# Reading the interface of a minibinder against a Tram-like protein

The target is a bacterial Tram-like protein, possibly a single domain of it. Its site combines loops, a strand and the end of a helix.

Target sequence: MNILNEAMKVLKLNLKPFDLTNLTKKKTYLCALNDENLLLIYTGKARFINKDAIFINNLANDFDLKYKYFFTKSPLCSKAKHYLEEKGFHIHAIL

Starting minibinder, 63 residues: DKRLFMRLRRIVNRMGRTGRVDEEQLRRIIATLRRLKAGSRDFQLIQDIRIVIRRARKLIAAQ

Modelled complex:
């Protein structure tokens, strides 16, 4: 099961994949959405830090969807997690 | 039409980057993008169009 399908199963969301190519050149993120929900996934090997959380929030603002989810299996800095939670993201991190 | 979308996206993004905003042109671009969206069954293109429309509206609102 690829990470996107795994995330949707864990979160119990029915979403369609969306290619981020027109929004960013970064290749460590995946996206899926429907009419109300935005899912962003970090797939990089490096620890996800606060500057990455700022990038994720800025990217999410382009979608203007009611519910925002962040999923990762990568190491996640607690400062970055708190930043995204304060911006309204539902965080799911699997170590 | 993906070619037309990409051209309109480039114009909107340039206005955002330069700050040289032409509101009349943006309103025409929004109208065209709405027609392209309505005529498409391509989920990816529909969402890409929605994002550009939202950017165009934000530029108009900032005037």
């Amino acid at each position: 099961m690829n990470i996107l399908n795994e995330a949707m199963k864990v979160l119990k969301l029915n979403l369609k994949p969306f290619d981020l190519t027109n929004l960013t050149k970064k290749k460590t993120y995946l996206c899926a959405l429907n009419d109300e929900n935005l899912l962003l996934i970090y797939t990089g090997k490096a620890r996800f830090i606060n500057k990455d959380a700022i990038f994720i929030n800025n990217l999410a603002n382009d979608f203007d969807l009611k519910y925002k989810y962040f999923f990762t299996k990568s190491p996640l800095c607690s400062k970055a997690k708190h930043y995204l939670e304060e911006k309204g993201f539902h965080i799911h991190a699997i170590l | 039409d993906k070619r037309l979308f990409m051209r309109l996206r480039r114009i909107v993004n340039r206005m955002g980057r330069t700050g040289r905003v032409d509101e009349e042109q943006l309103r025409r671009i929004i109208a065209t993008l709405r027609r392209l969206k309505a005529g498409s069954r391509d989920f990816q293109l529909i969402q890409d169009i929605r994002i550009v429309i939202r950017r165009a509206r934000k530029l108009i609102a900032a005037q």

Target Phe18, Leu23, Leu33 and Phe63 form a hydrophobic patch, bordered by Lys16, Asp19 and Asn22 and by the acidic Asp62 and Asp64. The binder lays its third helix across this site, while its first helix reaches target Asn22.

All structures here are computer models, and every binding effect is predicted by scoring them rather than measured. Each design edits the reference, the best binder so far.

## Design 1: Q47V

Binder Gln47, in the third helix, rests against target Phe18 and Leu33. What does a smaller, nonpolar valine do here?

Prediction: The modelled interface improves, and Q47V enters the reference. Valine keeps both contacts and adds target Phe63, although binder Arg54 loses its backbone hydrogen bonds to target Asp62 and Phe63. A compact hydrocarbon probably suits this patch better than an amide.

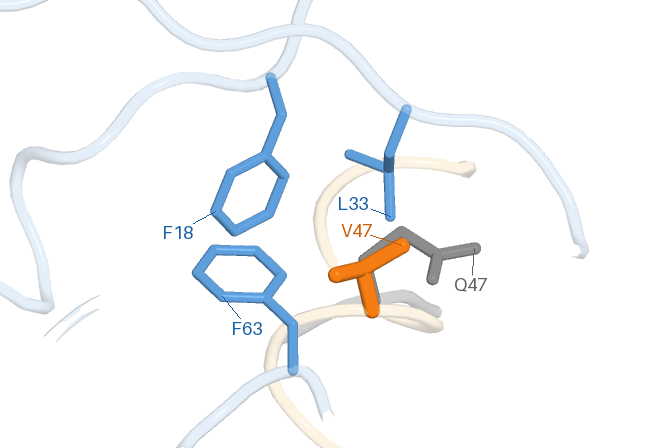
Q47V is shown by target Phe18, Leu33 and Phe63, with the old side chain gray, the new one orange and target residues blue. Dashes in these pictures mark polar contacts in a single prediction; some don't hold up in repeat predictions, and the text doesn't count them.

## Design 2: D48G and R50K

Binder Asp48 contacts target Phe18 and hydrogen-bonds to Asn22; binder Arg50 grazes target Leu65. What follows from glycine and lysine?

Prediction: The calculation disfavors the pair. Gly48 only brushes target Phe18, and Lys50 has no lasting partner. Losing the side chain at 48 is the likelier cause, and glycine can also destabilize a helix.

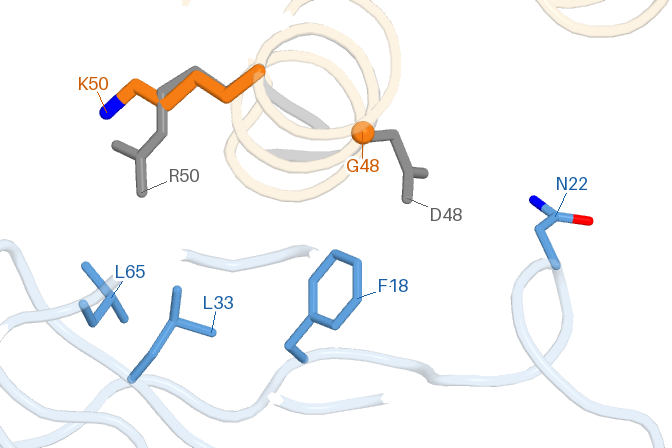
D48G and R50K appear with target Phe18, Asn22, Leu33 and Leu65.

## Design 3: F43M

Binder Phe43 lies against target Lys16 and Leu33. How does flexible methionine compare with the ring?

Prediction: It is far inferior by the score. The binder cannot be placed reliably, so its new contacts are unknown. The shape of phenylalanine may matter beyond its hydrophobicity.

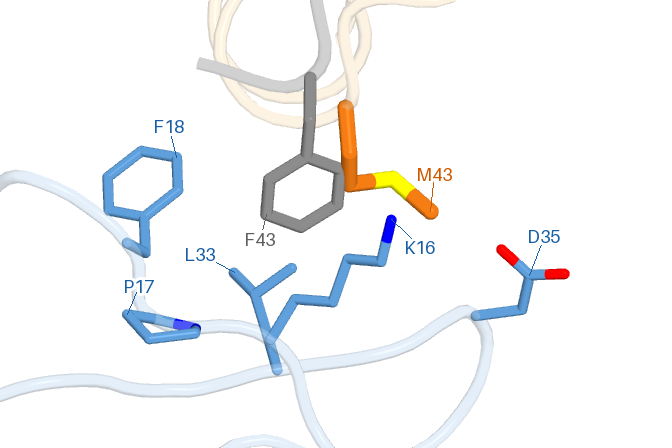
F43M is drawn near target Lys16, Phe18 and Leu33.

## Design 4: F43Y

Tyrosine adds a hydroxyl to that same binder ring beside target Lys16 and Leu33. What is its effect?

Prediction: The modelled interface deteriorates sharply. Tyr43 keeps both contacts and even hydrogen-bonds to the backbone of target Leu33, so the contacts do not explain the result. Perhaps stripping water from the hydroxyl costs more than the bond repays.

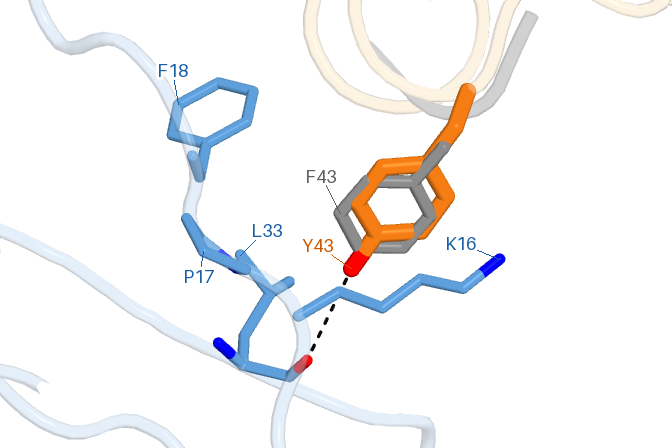
F43Y is shown beside target Lys16, Pro17, Phe18 and Leu33.

## Design 5: Q44R

Binder Gln44 touches target Phe18 and Asp19, hydrogen-bonding to the latter's backbone. How does a positive arginine fare near that aspartate?

Prediction: The calculation strongly disfavors it. No dependable placement emerges. Arginine may be too long to preserve the backbone bond, whatever its charge offers.

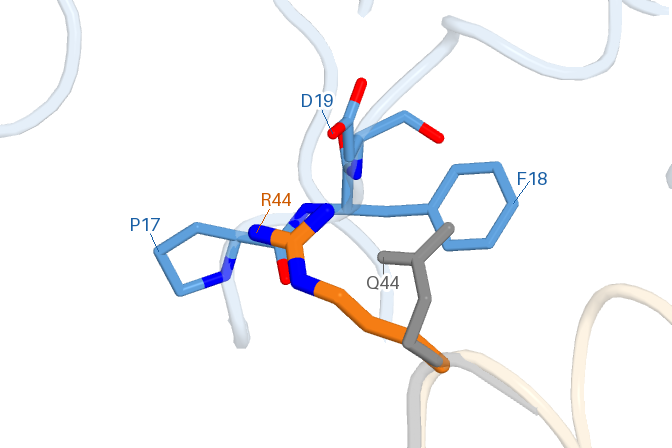
Q44R is laid onto the reference's pose beside target Pro17, Phe18 and Asp19.

## Design 6: R9L and R20D

Binder Arg9, in the first helix, hydrogen-bonds to the backbone of target Asn22; binder Arg20, in a loop, has no regular target contact. What if both lose their positive charge?

Prediction: The score is essentially level, and the reference stays. Leu9 leans on target Asn22, and binder Lys58 gains a salt bridge to target Asp62. The lost bond seems dispensable or compensated.

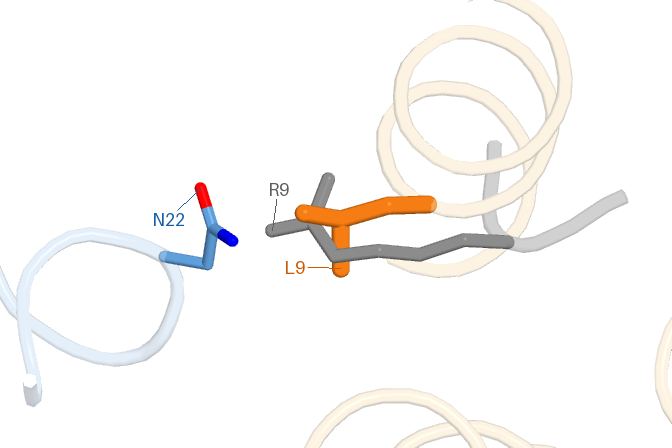
R9L is drawn next to target Asn22.

## Design 7: V47M and D48L

Binder Val47 meets target Phe18, Leu33 and Phe63, while binder Asp48 meets target Phe18 and Asn22. What do larger hydrophobic residues bring?

Prediction: The modelled interface deteriorates greatly. Met47 loses target Phe63; Leu48 gains target Leu23 but gives up the hydrogen bond to Asn22. Extra bulk may spoil the fit, though neither edit is tested alone.

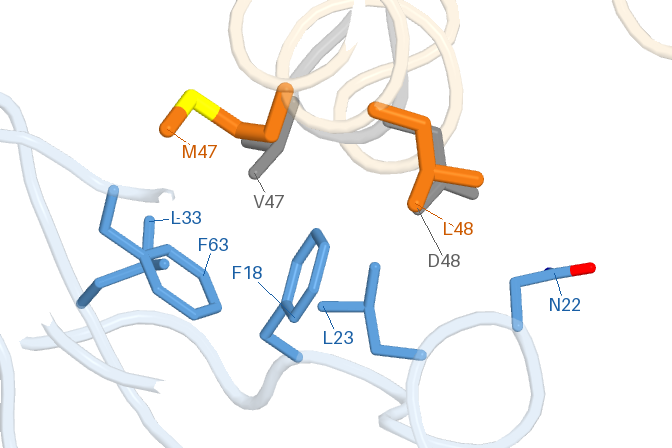
V47M and D48L appear among target Phe18, Asn22, Leu23, Leu33 and Phe63.

## Design 8: M6S, V47F and D48V

Binder Met6 skims target Asn22, and binder Val47 and Asp48 share target Phe18. How do serine, an aromatic ring and valine perform in their places?

Prediction: This design scores as far inferior. Its position on the target is uncertain. Crowding at 47 is plausible but cannot be separated from the other edits.

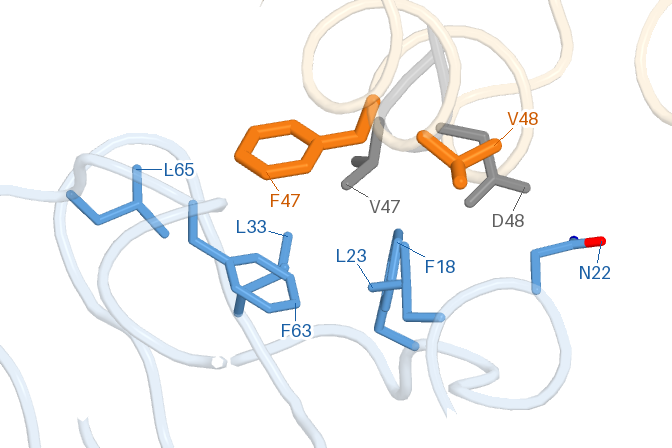
V47F and D48V are shown with target Phe18, Asn22, Leu33 and Phe63.

## Design 9: R9Y and V47L

Binder Arg9 bonds to the backbone of target Asn22, and binder Val47 sits on the hydrophobic patch. What happens with tyrosine at 9 and one more carbon at 47?

Prediction: The pair is heavily disfavored by the calculation. No trustworthy arrangement results. Since position 9 accepts leucine, suspicion leans toward the changed shape at 47, although tyrosine could contribute.

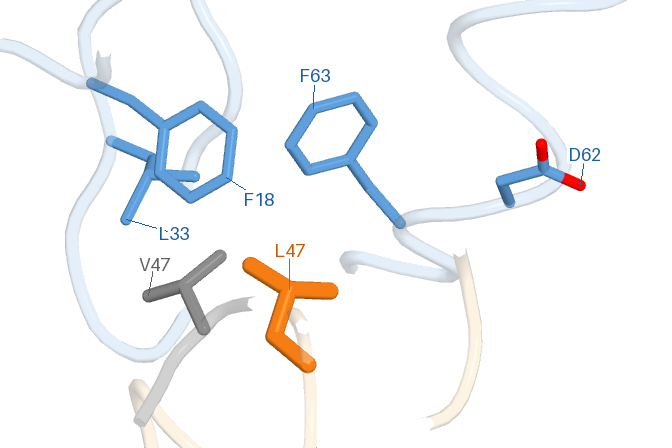
V47L is drawn with target Phe18, Leu33, Asp62 and Phe63.

## Design 10: M15Q and D48N

Binder Met15, in the first helix, has no persistent target partner; binder Asp48 touches target Phe18 and hydrogen-bonds to Asn22. What do neutral amides do at both positions?

Prediction: The calculation favors this design, and both edits carry forward. Asn48 keeps both neighbors without the hydrogen bond. Binder Gln44 gains a backbone bond to target Pro17 while easing off Asp19. Removing a charge beside target Phe18 may help, but M15Q could share the credit.

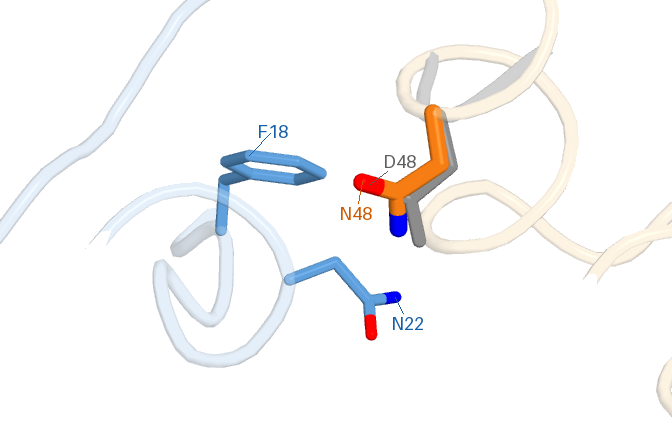
D48N appears beside target Phe18 and Asn22.

## Design 11: Q44I, N48Y and I51L

Binder Gln44 bonds to the backbone of target Pro17 and Asp19, and binder Asn48 meets target Phe18 and Asn22. Binder Ile51 touches target Leu23, Asp62 and Phe63. What comes of a reshaped, more hydrophobic face?

Prediction: The result is much inferior by the score. The model settles on no clear placement. Isoleucine cannot make glutamine's side-chain hydrogen bonds, which is one possible cause among several.

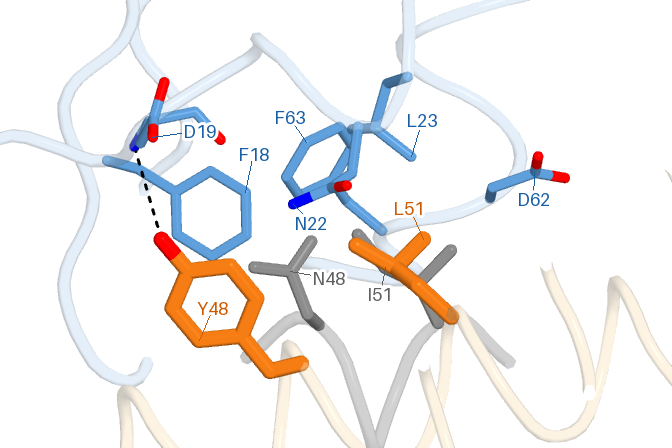
N48Y and I51L are shown near target Phe18, Asn22, Leu23 and Phe63.

## Design 12: M6D, E23V and R54H

Binder Met6 grazes target Asn22, and binder Glu23, in the second helix, has no stable target contact. Binder Arg54 forms a salt bridge with target Asp64 and bonds to the backbone of Asn61. How do aspartate, valine and histidine compare?

Prediction: The modelled interface improves, and all three edits join the reference. His54 loses the salt bridge but keeps the backbone bond and lies against target Asp62 and Asp64. Binder Ile51 gains target Phe18, while binder Arg9 loses its backbone bond. Closer packing may be responsible, though Asp6 and Val23 could act without lasting target contacts.

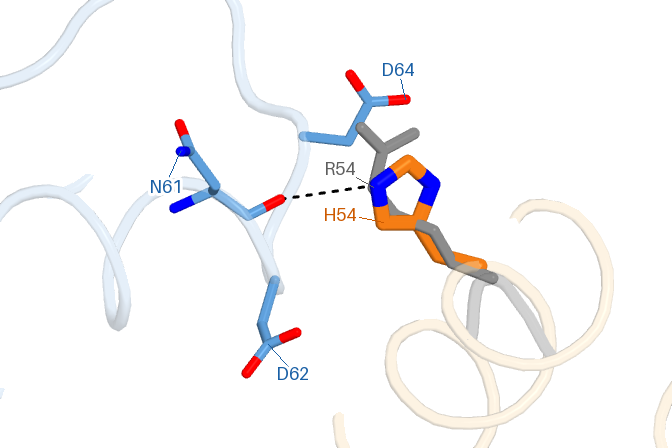
R54H is drawn with target Asn61, Asp62 and Asp64.

## Design 13: Q44E

Binder Gln44 rests on target Phe18 and bonds to the backbone of Pro17 and Asp19. What does a similarly shaped acid do?

Prediction: Glutamate is disfavored by the calculation. It retains the bond to target Asp19 but loses that to Pro17. The likely reasons are that it cannot donate a hydrogen bond and brings negative charge near an aspartate.

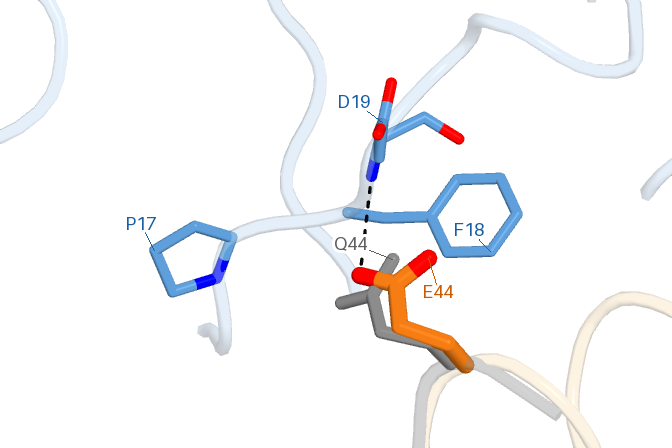
Q44E appears alongside target Pro17, Phe18 and Asp19.

## Design 14: F5N and R9K

In the binder's first helix, Phe5 lightly touches target Asn22, and Arg9 now rests against it. What changes with asparagine and lysine?

Prediction: The calculation has no real preference, so the reference stands. Lys9 bonds to the backbone of target Asn22, binder Asn5 makes no sustained contact, and binder Ile51 loses target Phe18. This edge appears tolerant.

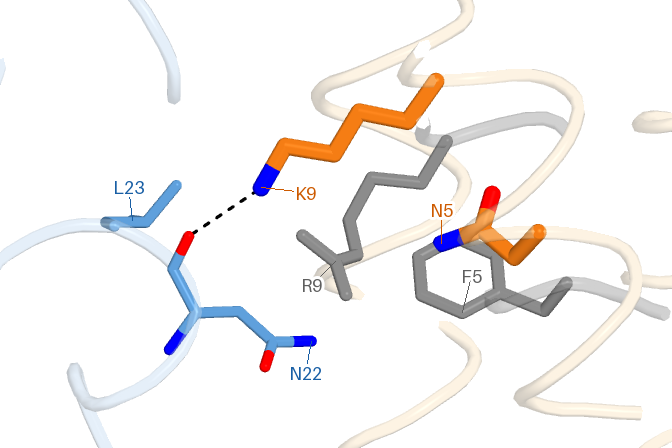
F5N and R9K are shown by target Asn22 and Leu23.

## Design 15: I30V, Q44N and H54R

Binder Ile30, in the second helix, lacks a regular target partner. Binder Gln44 bonds to the target backbone at Pro17 and Asp19, and binder His54 at Asn61. What if the first two shorten and arginine returns?

Prediction: The modelled interface holds about even, and the edits are not kept. Asn44 bonds only to target Asp19; Arg54 regains the salt bridge to target Asp64 but loses Asn61. These effects may offset each other, so histidine itself is not shown to be superior.

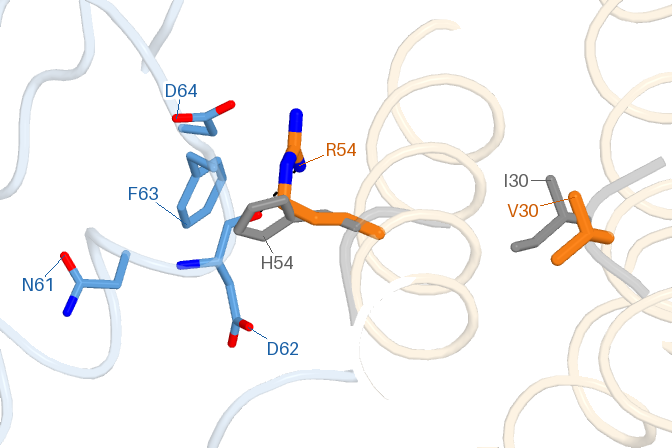
H54R and I30V are drawn with target Asn61, Asp62, Phe63 and Asp64.

## Design 16: F43Y, N48A and H54R

Binder Phe43 contacts target Lys16 and Leu33, binder Asn48 contacts target Phe18 and Asn22, and binder His54 meets the acidic border. How do tyrosine, alanine and arginine combine?

Prediction: The modelled interface deteriorates markedly. Tyr43 keeps its neighbors and Arg54 bridges to target Asp64, but Ala48 scarcely reaches the target. Tyrosine is the leading suspect given its result alone, and lost packing at 48 may add to the cost.

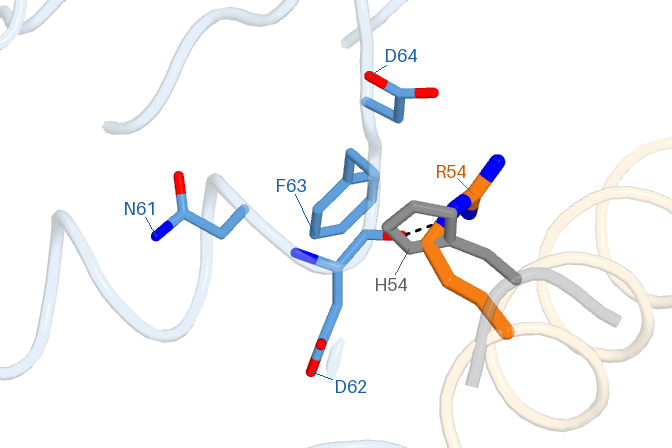
H54R appears near target Asn61, Asp62, Phe63 and Asp64.

## Design 17: F43W, Q44T and V47F

Binder Phe43 and Val47 share target Leu33, while binder Gln44 bonds to the target's loop backbone. What results from larger aromatics around a short threonine?

Prediction: By the score, the design is far inferior. Its docking remains unresolved. The rings may crowd the patch, and threonine may fall short of the backbone.

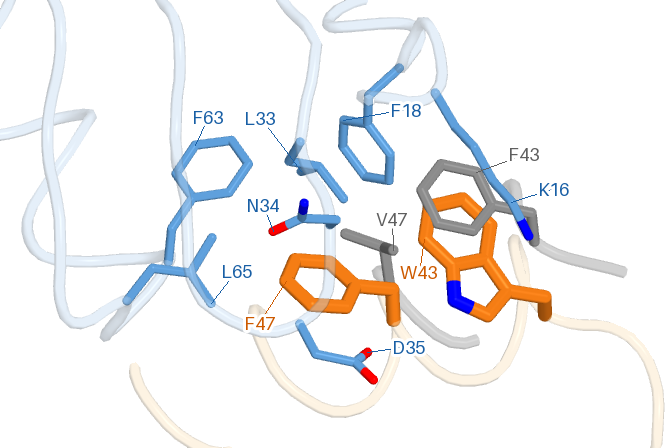
F43W and V47F are shown among target Lys16, Phe18, Leu33 and Phe63.

## Design 18: Q44L and N48D

Binder Gln44 bonds to target Pro17 and Asp19, and binder Asn48 touches target Phe18 and Asn22. What if these amides become leucine and aspartate?

Prediction: The calculation disfavors them by a wide margin. The complex is too uncertain to read contacts from. Because earlier references accommodate Asp48, losing the polar group at 44 probably matters more.

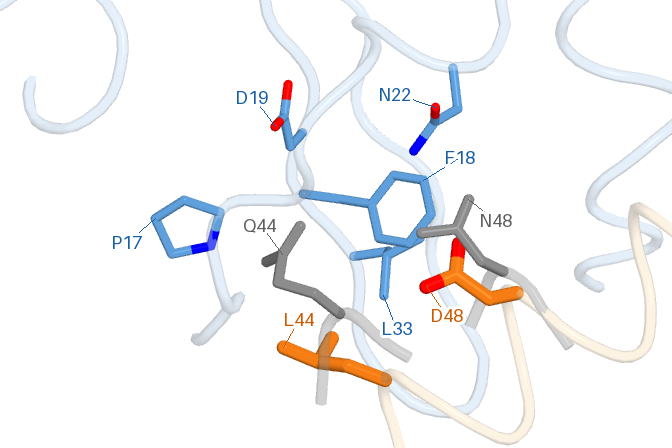
Q44L and N48D are drawn with target Pro17, Phe18, Asp19 and Asn22.

## What the target asks of a binder

Design 12 is the best overall, far superior to the start by the score, with a confidently predicted interface. It carries M6D, M15Q, E23V, Q47V, D48N and R54H.

Final sequence: DKRLFDRLRRIVNRQGRTGRVDVEQLRRIIATLRRLKAGSRDFQLIVNIRIVIHRARKLIAAQ

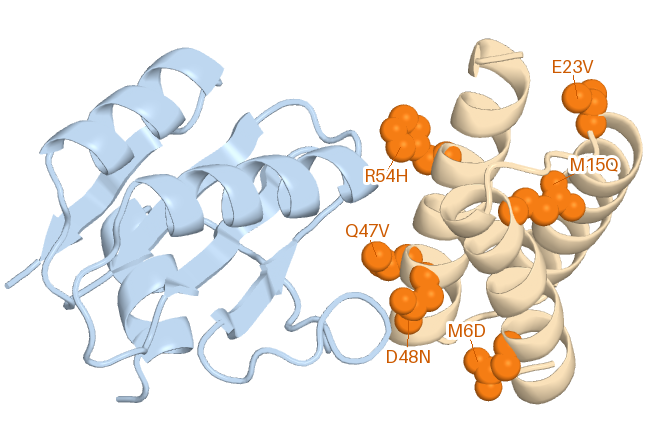
The final complex shows the target in pale blue and the binder in pale orange, with side chains that differ from the start as orange spheres.

The predictions favor a binder helix fitted closely to target Phe18, Leu23, Leu33 and Phe63. On the binder, they prefer phenylalanine at 43, a neutral amide reaching the target backbone at 44, compact valine at 47 and, probably, asparagine at 48. Binder Ile51 completes the hydrophobic face, though it is never edited alone. At the acidic border, histidine or arginine serves at 54, and binder Arg55 pairs with target Asp62. Binder position 9 is more permissive.

The calculations argue against methionine or tyrosine at 43 and charge at 44. Less directly, through combined edits, they also discourage hydrophobic residues at 44, anything larger than valine at 47, and tiny or hydrophobic side chains at 48.